# Tuning an antibody Fv against a DUF4250 domain-containing protein

The surface this antibody covers belongs to a small DUF4250 domain-containing protein from Gammaproteobacteria. Helices and neighboring strand and loop residues form a hydrophobic patch with a polar, charged border. All structures and binding outcomes described here are computational predictions, and none comes from an assay.

Target sequence: MELEHPEHLNPFILLGIVNEKLRLTCNSLDQLADEMDMSKQEIESQLHKIRFHYQPLNNQFVQD

Starting design: VH: QVQLVQSGAEVKKPGSSVKVSCKASGYTSNDATVHWVRQAPGQGLEWMGEIILLFGRIDYNQRFKGRVTITADESTSTAYMELSSLRSEDTAVYYCARTQYSDDDDIEIWGQGTLVTVSS VL: DIVMTQTPLSLSVTPGQPASISCRSSQSVQDNGGTALLHWYLQKPGQSPQLLIYEASKRASGVPDRFSGSGSGTDFTLKISRVEAEDVGVYYCMQSHTTPDTFGQGTKLEIK

Here is the predicted structure of the unmutated complex.
Amino acid sequence: MELEHPEHLNPFILLGIVNEKLRLTCNSLDQLADEMDMSKQEIESQLHKIRFHYQPLNNQFVQD
Amino acid sequence: QVQLVQSGAEVKKPGSSVKVSCKASGYTSNDATVHWVRQAPGQGLEWMGEIILLFGRIDYNQRFKGRVTITADESTSTAYMELSSLRSEDTAVYYCARTQYSDDDDIEIWGQGTLVTVSS
Amino acid sequence: DIVMTQTPLSLSVTPGQPASISCRSSQSVQDNGGTALLHWYLQKPGQSPQLLIYEASKRASGVPDRFSGSGSGTDFTLKISRVEAEDVGVYYCMQSHTTPDTFGQGTKLEIK
């Protein structure tokens, strides 16, 4: 799947995409950022809008 | 264009409750967060809480000790904030603000404010 | 709760001159990836607040480029390169890093 302008994605949609990748293929936020061709900052900025943060222990974005 | 229209000013007695409505006009979706912020006369802004509409998730400022109840009605595009056990220091203008998310840009819109006066 | 402290609380500026407002948080408002969850609002007289700057340095839509934000960690600055009459009002910083969201006390900007 090729995403255009992922930093502009609706954060609810982005949450589904990133958590699926973290569950299936990416072992860390760094690897996720590389796979999505996004900075960690861009991913976190979008998901903080809906009060989600990355939890390393679970390798998932979870509710605050 | 989305606009937020709040219910009218209210005068209340101490110990009673007030429920302020915040209706979004124009086309909206549940990909949004509604915040409630108040401002006592001559004072700054105080965040009261929010509802993330799609999830139905509500977060409150614990400073209000459970006196605040935030709800939303999807069918009418209206959010509500109810403040109970009113005190004179609850006299303030109450604002709703809505962040509408989209694939393009987020838009943040504020209601006009609702003056709530609590007097004995 | 994260305490937001603004300085100055009031400033009076000659039109066309710059203005600078400082905001300090009691703890870091920066996320793991380095995003600062620090925002600036303007409340013009008799109006609702409006977002000016989000995430420390990003201008909200329709905000003139004479407004700029900077800073990281706990120290943030809003700058107005050339103050205009329409900039009169109260400026608030706000953090959304840790619930509850909290505002600074406000900085009243007046024209000399």
């Amino acid at each position: 799947m090729e995403l255009e302008h992922p930093e502009h994605l609706n954060p609810f949609i982005l949450l589904g995409i990133v958590n699926e990748k973290l569950r299936l293929t990416c072992n860390s936020l760094d690897q996720l950022a590389d796979e999505m061709d996004m900075s960690k900052q861009e991913i976190e900025s979008q998901l903080h809008k809906i009060r989600f943060h990355y939890q390393p222990l679970n390798n998932q974005f979870v509710q605050d | 264009q989305v606009q937020l229209v709040q219910s009218g000013a209210e005068v209340k007695k101490p110990g009673s409750s007030v429920k302020v409505s915040c209706k979004a006009s124009g086309y909206t979706s549940n990909d949004a967060t509604v915040h409630w912020v108040r401002q006592a006369p001559g004072q700054g802004l105080e965040w009261m809480g929010e509802i993330i509409l799609l999830f139905g998730r509500i977060d409150y400022n614990q400073r209000f000790k459970g006196r605040v109840t935030i709800t939303a009605d999807e069918s009418t595009s209206t959010a509500y904030m109810e403040l109970s056990s009113l005190r004179s220091e609850d006299t303030a203008v109450y604002y709703c603000a809505r962040t509408q998310y989209s694939d393009d840009d987020d838009i943040e819109i504020w209601g006009q404010g609702t003056l709530v006066t609590v007097s004995s | 709760d994260i305490v937001m402290t603004q300085t100055p609380l009031s400033l009076s500026v000659t039109p066309g001159q710059p203005a600078s407002i400082s905001c300090r948080s009691s703890q870091s408002v920066q996320d793991n990836g380095g995003t600062a969850l620090l925002h600036w609002y303007l409340q013009k007289p008799g109006q609702s607040p409006q977002l000016l700057i989000y995430e420390a340095s990003k201008r909200a839509s329709g905000v003139p480029d004479r407004f700029s934000g900077s800073g990281s960690g706990t120290d943030f600055t809003l700058k107005i390169s050339r103050v205009e009459a329409e900039d009169v009002g109260v400026y608030y910083c706000m953090q959304s890093h840790t619930t509850p969201d909290t505002f600074g006390q406000g900085t009243k900007l007046e024209i000399k």

Numbering runs sequentially along each chain. At the start, the heavy chain covers the patch formed by target P11, F12, I50 and F52, while the light chain lies along the helix bearing target Q41, E44, S45 and H48. Target R51 forms salt bridges with heavy-chain E50 and light-chain D101.

## Heavy-chain L to F at position 54

In silico, this candidate's affinity improves greatly over the starting design. Both the old leucine and the new phenylalanine in CDR-H2 rest against target F12, but an aromatic ring probably offers a broader face to its aromatic partner. Elsewhere, heavy-chain D103 gains contact with target L9, while some packing against target K49 and E44 is lost. The mutation is carried forward.

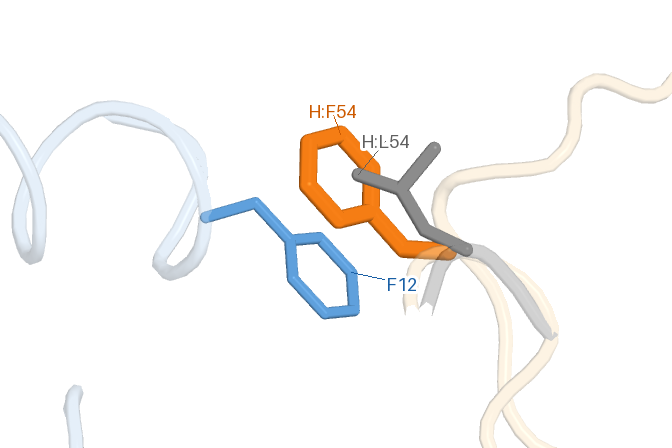
Heavy-chain L to F at position 54 beside target F12, with the old side chain gray, the new one orange and the target blue. These views use one predicted model apiece and draw its polar contacts as dashes; some don't hold up in repeat predictions, and the text doesn't count them.

## Heavy-chain R to Y at position 57

Introduced into the best design so far, this CDR-H2 mutation is predicted to impair binding. Arginine lies against target Q63 and hydrogen-bonds to the backbone of target D64. Tyrosine keeps the Q63 contact and reaches target F52, but loses the bond, and heavy-chain F55 parts from target I50. The new packing apparently cannot repay those losses, so arginine stays.

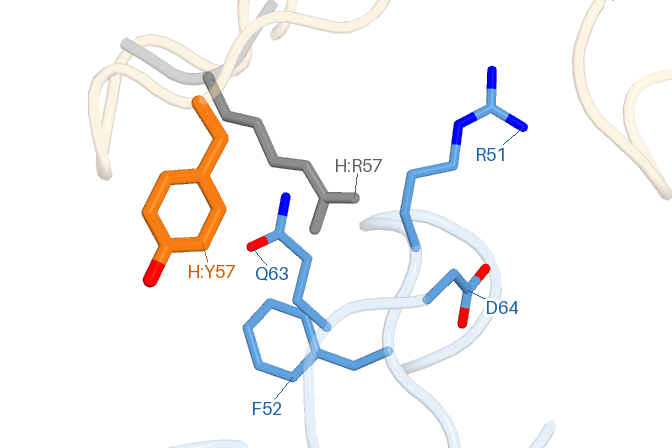
Heavy-chain R to Y at position 57, with target R51, F52, Q63 and D64.

## Heavy-chain F to A at position 54 and light-chain G to S at position 33

The computed consequence of this pair is much weaker binding than in the best design so far. Alanine still touches target F12, though with only a methyl group. In CDR-L1, serine keeps glycine's backbone hydrogen bond to target E44, adds bonds to target Q41 and E44, and meets target K40. Losing the ring plausibly outweighs these gains, although neither mutation is tested alone. Both are discarded.

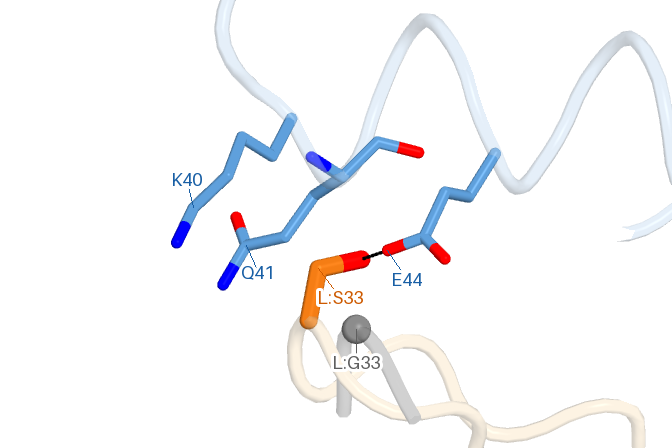
Light-chain G to S at position 33, with target K40, Q41 and E44.

## Heavy-chain F to I at position 55 and light-chain D to Y at position 101

Against the best design so far, this candidate loses heavily on predicted affinity. Beforehand, heavy-chain F55 in CDR-H2 nestles among target F12, I50 and F52, and light-chain D101 in CDR-L3 pairs with target R51. The mutant cannot be placed reliably on the target, so its contacts are unknown. Removing the ring, the charge or both could be responsible, and neither mutation is kept.

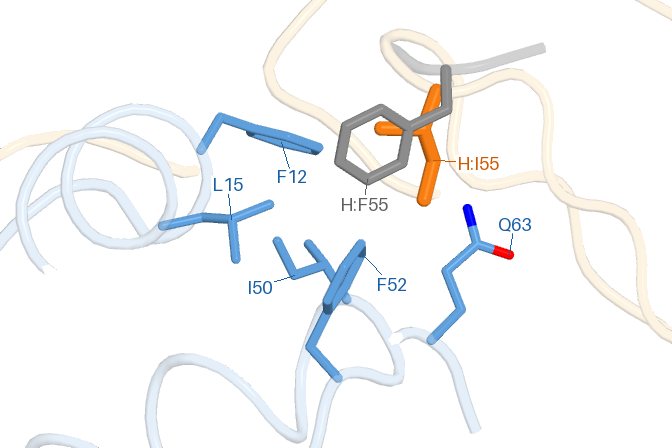
Heavy-chain F to I at position 55, with target F12, L15, I50 and F52.

## Heavy-chain I to T at position 52 and light-chain G to I at position 33

These mutations are expected to weaken the complex relative to the best design so far. Heavy-chain I52 in CDR-H2 spans target F12, I50 and R51, whereas the smaller, more polar threonine reaches only F12. The light-chain isoleucine trades glycine's backbone bond to target E44 for packing against target Q41. Either loss may matter, despite a new salt bridge between light-chain E55 and target K49. The pair is dropped.

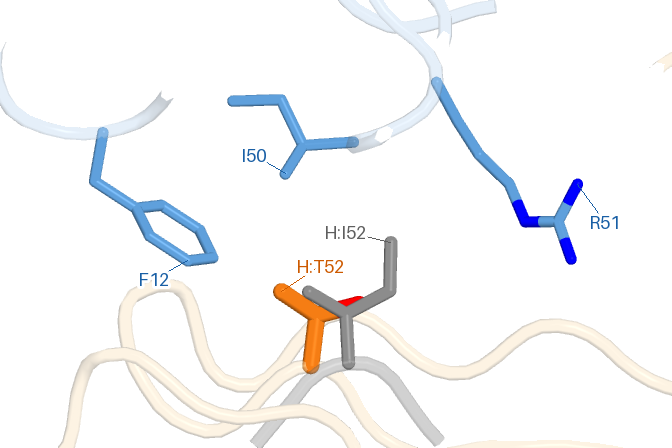
Heavy-chain I to T at position 52, with target F12, I50 and R51.

## Heavy-chain D to T at position 103

With this CDR-H3 mutation included, the binder is predicted to underperform the best design so far. Aspartate leans on target L9 and hydrogen-bonds to the backbone of target N10. Threonine only grazes L9 and lacks the bond, perhaps because its polar group has a shorter reach. Aspartate stays.

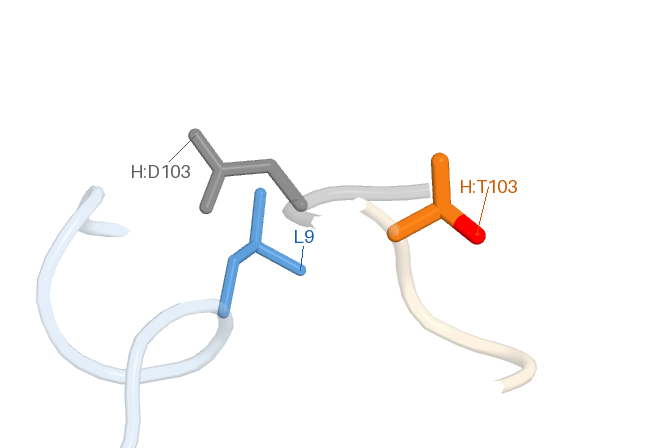
Heavy-chain D to T at position 103 near target L9, with the old binder laid onto the new pose.

## Light-chain L to F at position 37

In silico, affinity rises above that of the best design so far. Leucine in CDR-L1 contacts target H48, while phenylalanine covers target S45 as well. The flat ring seems to fit this helix face better and may help seat its neighbors: light-chain T35 gains a hydrogen bond to target Q41, and light-chain H97 meets target H48. The mutation is carried forward alongside heavy-chain F54.

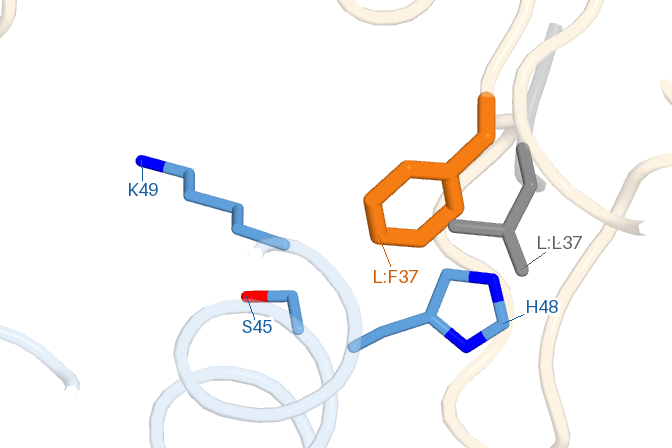
Light-chain L to F at position 37, with target S45, H48 and K49.

## Light-chain N to H at position 32

When introduced into the best design so far, this CDR-L1 mutation impairs modelled binding. Asparagine and histidine each just brush target E44, so the contacts do not explain the decline. Asparagine is retained.

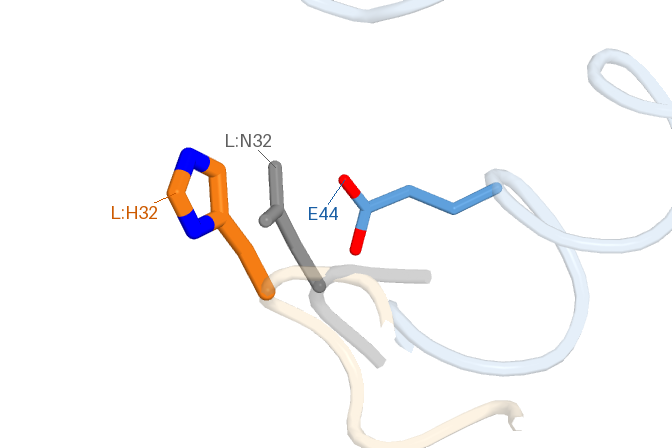
Light-chain N to H at position 32, with target E44.

## Heavy-chain E to D at position 50 and light-chain F to T at position 37

The predicted consequence is weakened binding compared with the best design so far. In CDR-H2, the shorter aspartate preserves the salt bridge to target R51, but nearby contacts rearrange, bringing heavy-chain R57 close to that like charge and away from target Q63. The light-chain threonine gives up the ring's contact with target S45 and hardly reaches target H48. Both repulsion and lost packing could contribute, and neither mutation is adopted.

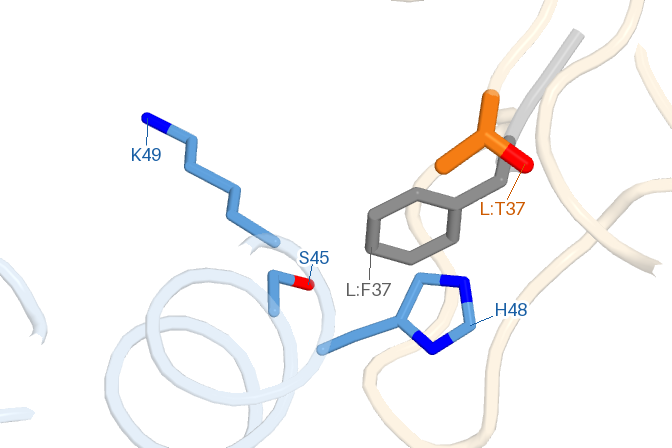
Light-chain F to T at position 37, with target S45, H48 and K49.

## Heavy-chain I to V at position 52

Against the best design so far, the valine candidate loses on computed affinity. Isoleucine here touches target F12 and R51, but valine retains only F12, and heavy-chain F55 loses contact with target I50. Valine is hydrophobic yet falls short as threonine does, which suggests that side-chain length matters here. Isoleucine stays.

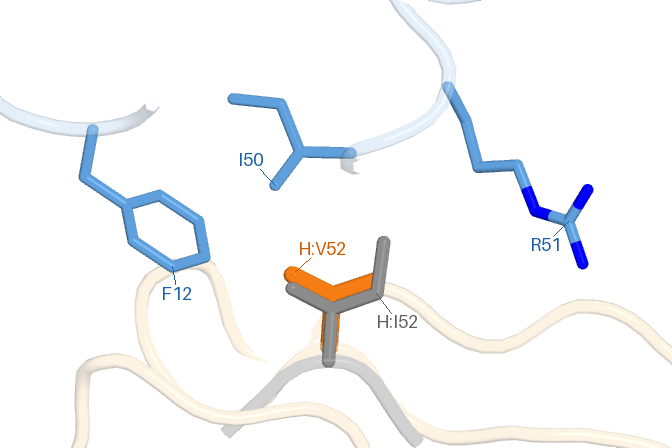
Heavy-chain I to V at position 52, with target F12, I50 and R51.

## Heavy-chain D to N at position 103 and light-chain D to L at position 31

Together, these mutations are expected to strengthen the complex beyond the best design so far. The heavy-chain asparagine gives up packing against target L9 but keeps the bond to the target N10 backbone, which threonine lacks.

In CDR-L1, aspartate only skims target E44, S45 and H48, whereas leucine settles against them. It also removes a negative charge near the acidic E44. Nearby, light-chain T35 switches its hydrogen bond from target Q41 to S45. Better packing and less repulsion are plausible reasons for the gain, but neither mutation can be credited alone. Both are carried forward.

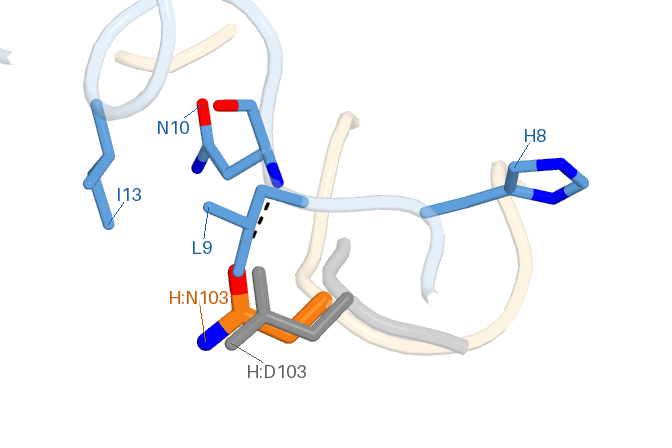
Heavy-chain D to N at position 103, with target H8, L9, N10 and I13.

## Heavy-chain Y to D at position 101

As long as it carries this CDR-H3 mutation, the binder is predicted to fall far behind the best design so far. Tyrosine lies across target P11, F12, K49 and I50 and hydrogen-bonds to the K49 backbone. Aspartate keeps only the P11 contact. A short, charged side chain probably leaves this largely nonpolar site poorly filled, so tyrosine stays.

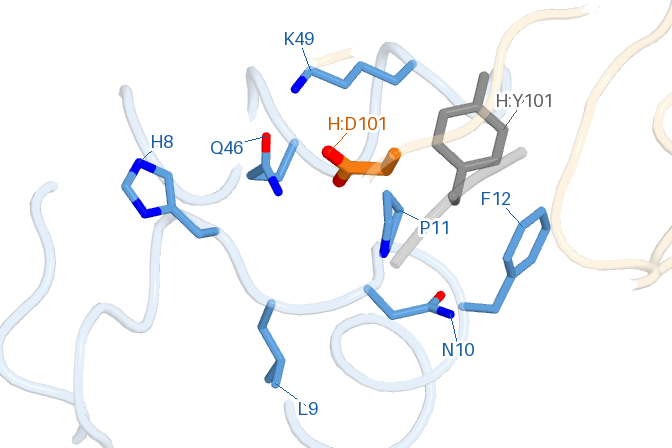
Heavy-chain Y to D at position 101, with target residues including P11, F12 and K49.

## Heavy-chain D to Y at position 31

In silico, this candidate's affinity is on par with the best design so far. Both residues in CDR-H1 contact target N10 and F12. Tyrosine extends to target I13 but forfeits aspartate's hydrogen bond to N10, and the two effects may cancel. The design keeps aspartate.

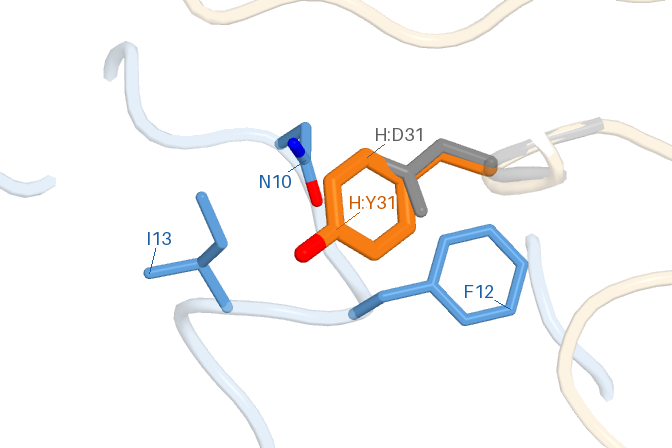
Heavy-chain D to Y at position 31, with target N10, F12 and I13.

## Heavy-chain Y to Q at position 101 and light-chain L to N at position 31

Introduced together into the best design so far, these mutations impair predicted binding. Glutamine replaces tyrosine's broad packing with glancing contacts at target E7, H8, Q46 and K49. Asparagine loses leucine's fit along the helix and only brushes target E44 and H53. The binder also shifts, and heavy-chain D31 leaves target N10 and F12. Lost nonpolar contact at either site could be the cause, and both mutations are set aside.

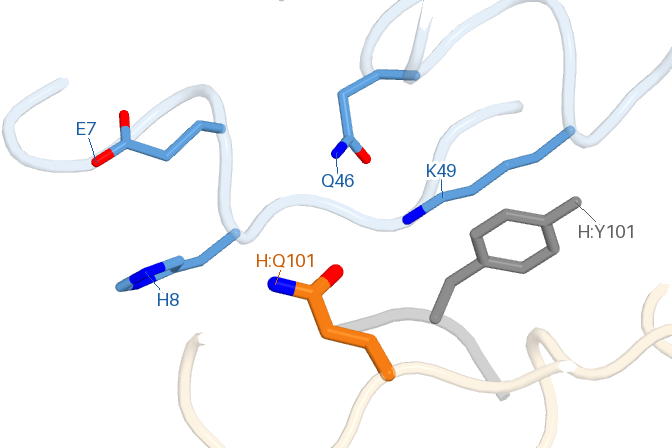
Heavy-chain Y to Q at position 101 near target E7, H8, Q46 and K49, with the old binder laid onto the new pose.

## Heavy-chain Y to F at position 101

The computed consequence is preserved binding, about level with the best design so far. Phenylalanine keeps tyrosine's contacts with target P11, F12, K49 and I50 but, lacking the hydroxyl, makes no bond to the K49 backbone. This suggests that the ring supplies most of the position's value. With no clear gain, tyrosine remains.

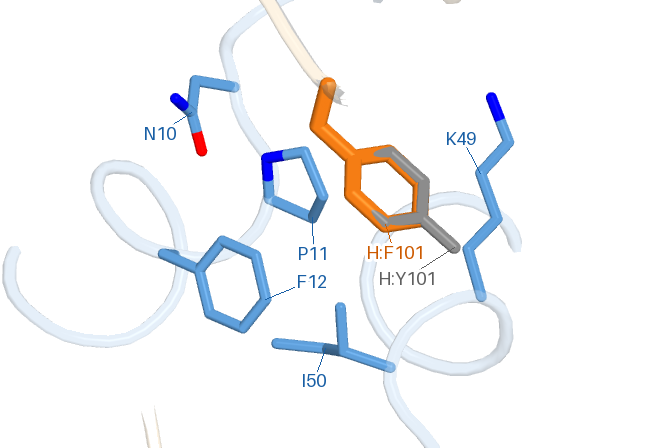
Heavy-chain Y to F at position 101, with target N10, P11, F12, K49 and I50.

## The best design overall

The best design combines heavy-chain L to F at position 54 and D to N at position 103 with light-chain D to L at position 31 and L to F at position 37. It is predicted to bind far better than the start, and its interface is modelled with confidence.

Final design: VH: QVQLVQSGAEVKKPGSSVKVSCKASGYTSNDATVHWVRQAPGQGLEWMGEIILFFGRIDYNQRFKGRVTITADESTSTAYMELSSLRSEDTAVYYCARTQYSNDDDIEIWGQGTLVTVSS VL: DIVMTQTPLSLSVTPGQPASISCRSSQSVQLNGGTAFLHWYLQKPGQSPQLLIYEASKRASGVPDRFSGSGSGTDFTLKISRVEAEDVGVYYCMQSHTTPDTFGQGTKLEIK

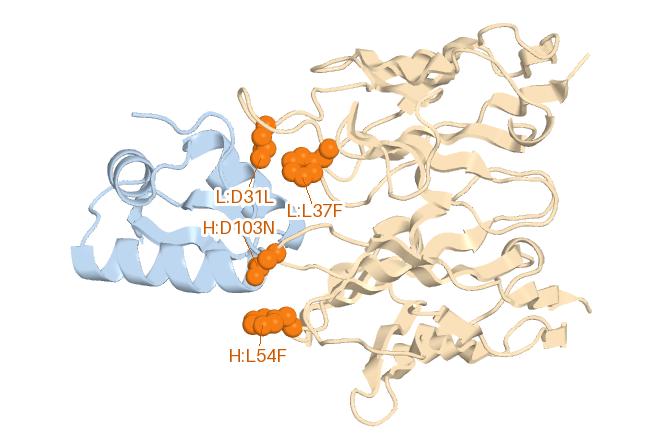
The final complex, with the target pale blue, the binder pale orange and side chains that differ from the start as orange spheres.

## What this target wants from a binder

The predictions favor large hydrophobic side chains around target F12 and I50: phenylalanine at heavy-chain 54, isoleucine at heavy-chain 52, and tyrosine or phenylalanine at heavy-chain 101. Along target E44, S45 and H48, they favor light-chain F37. Heavy-chain F55 and light-chain L31 fit the same pattern, though their evidence comes from paired mutations.

At the polar border, the favored design meets target R51 with acidic heavy-chain E50 and light-chain D101, and target K49 with heavy-chain D106 and light-chain E55. It keeps hydrogen bonds to the target backbone through heavy-chain R57 and N103. Heavy-chain 31 accepts either aspartate or tyrosine.

The predictions argue against shortening heavy-chain I52, replacing the interface rings with small or polar residues, giving up the backbone bonds made by heavy-chain 57 and 103, or placing histidine at light-chain 32.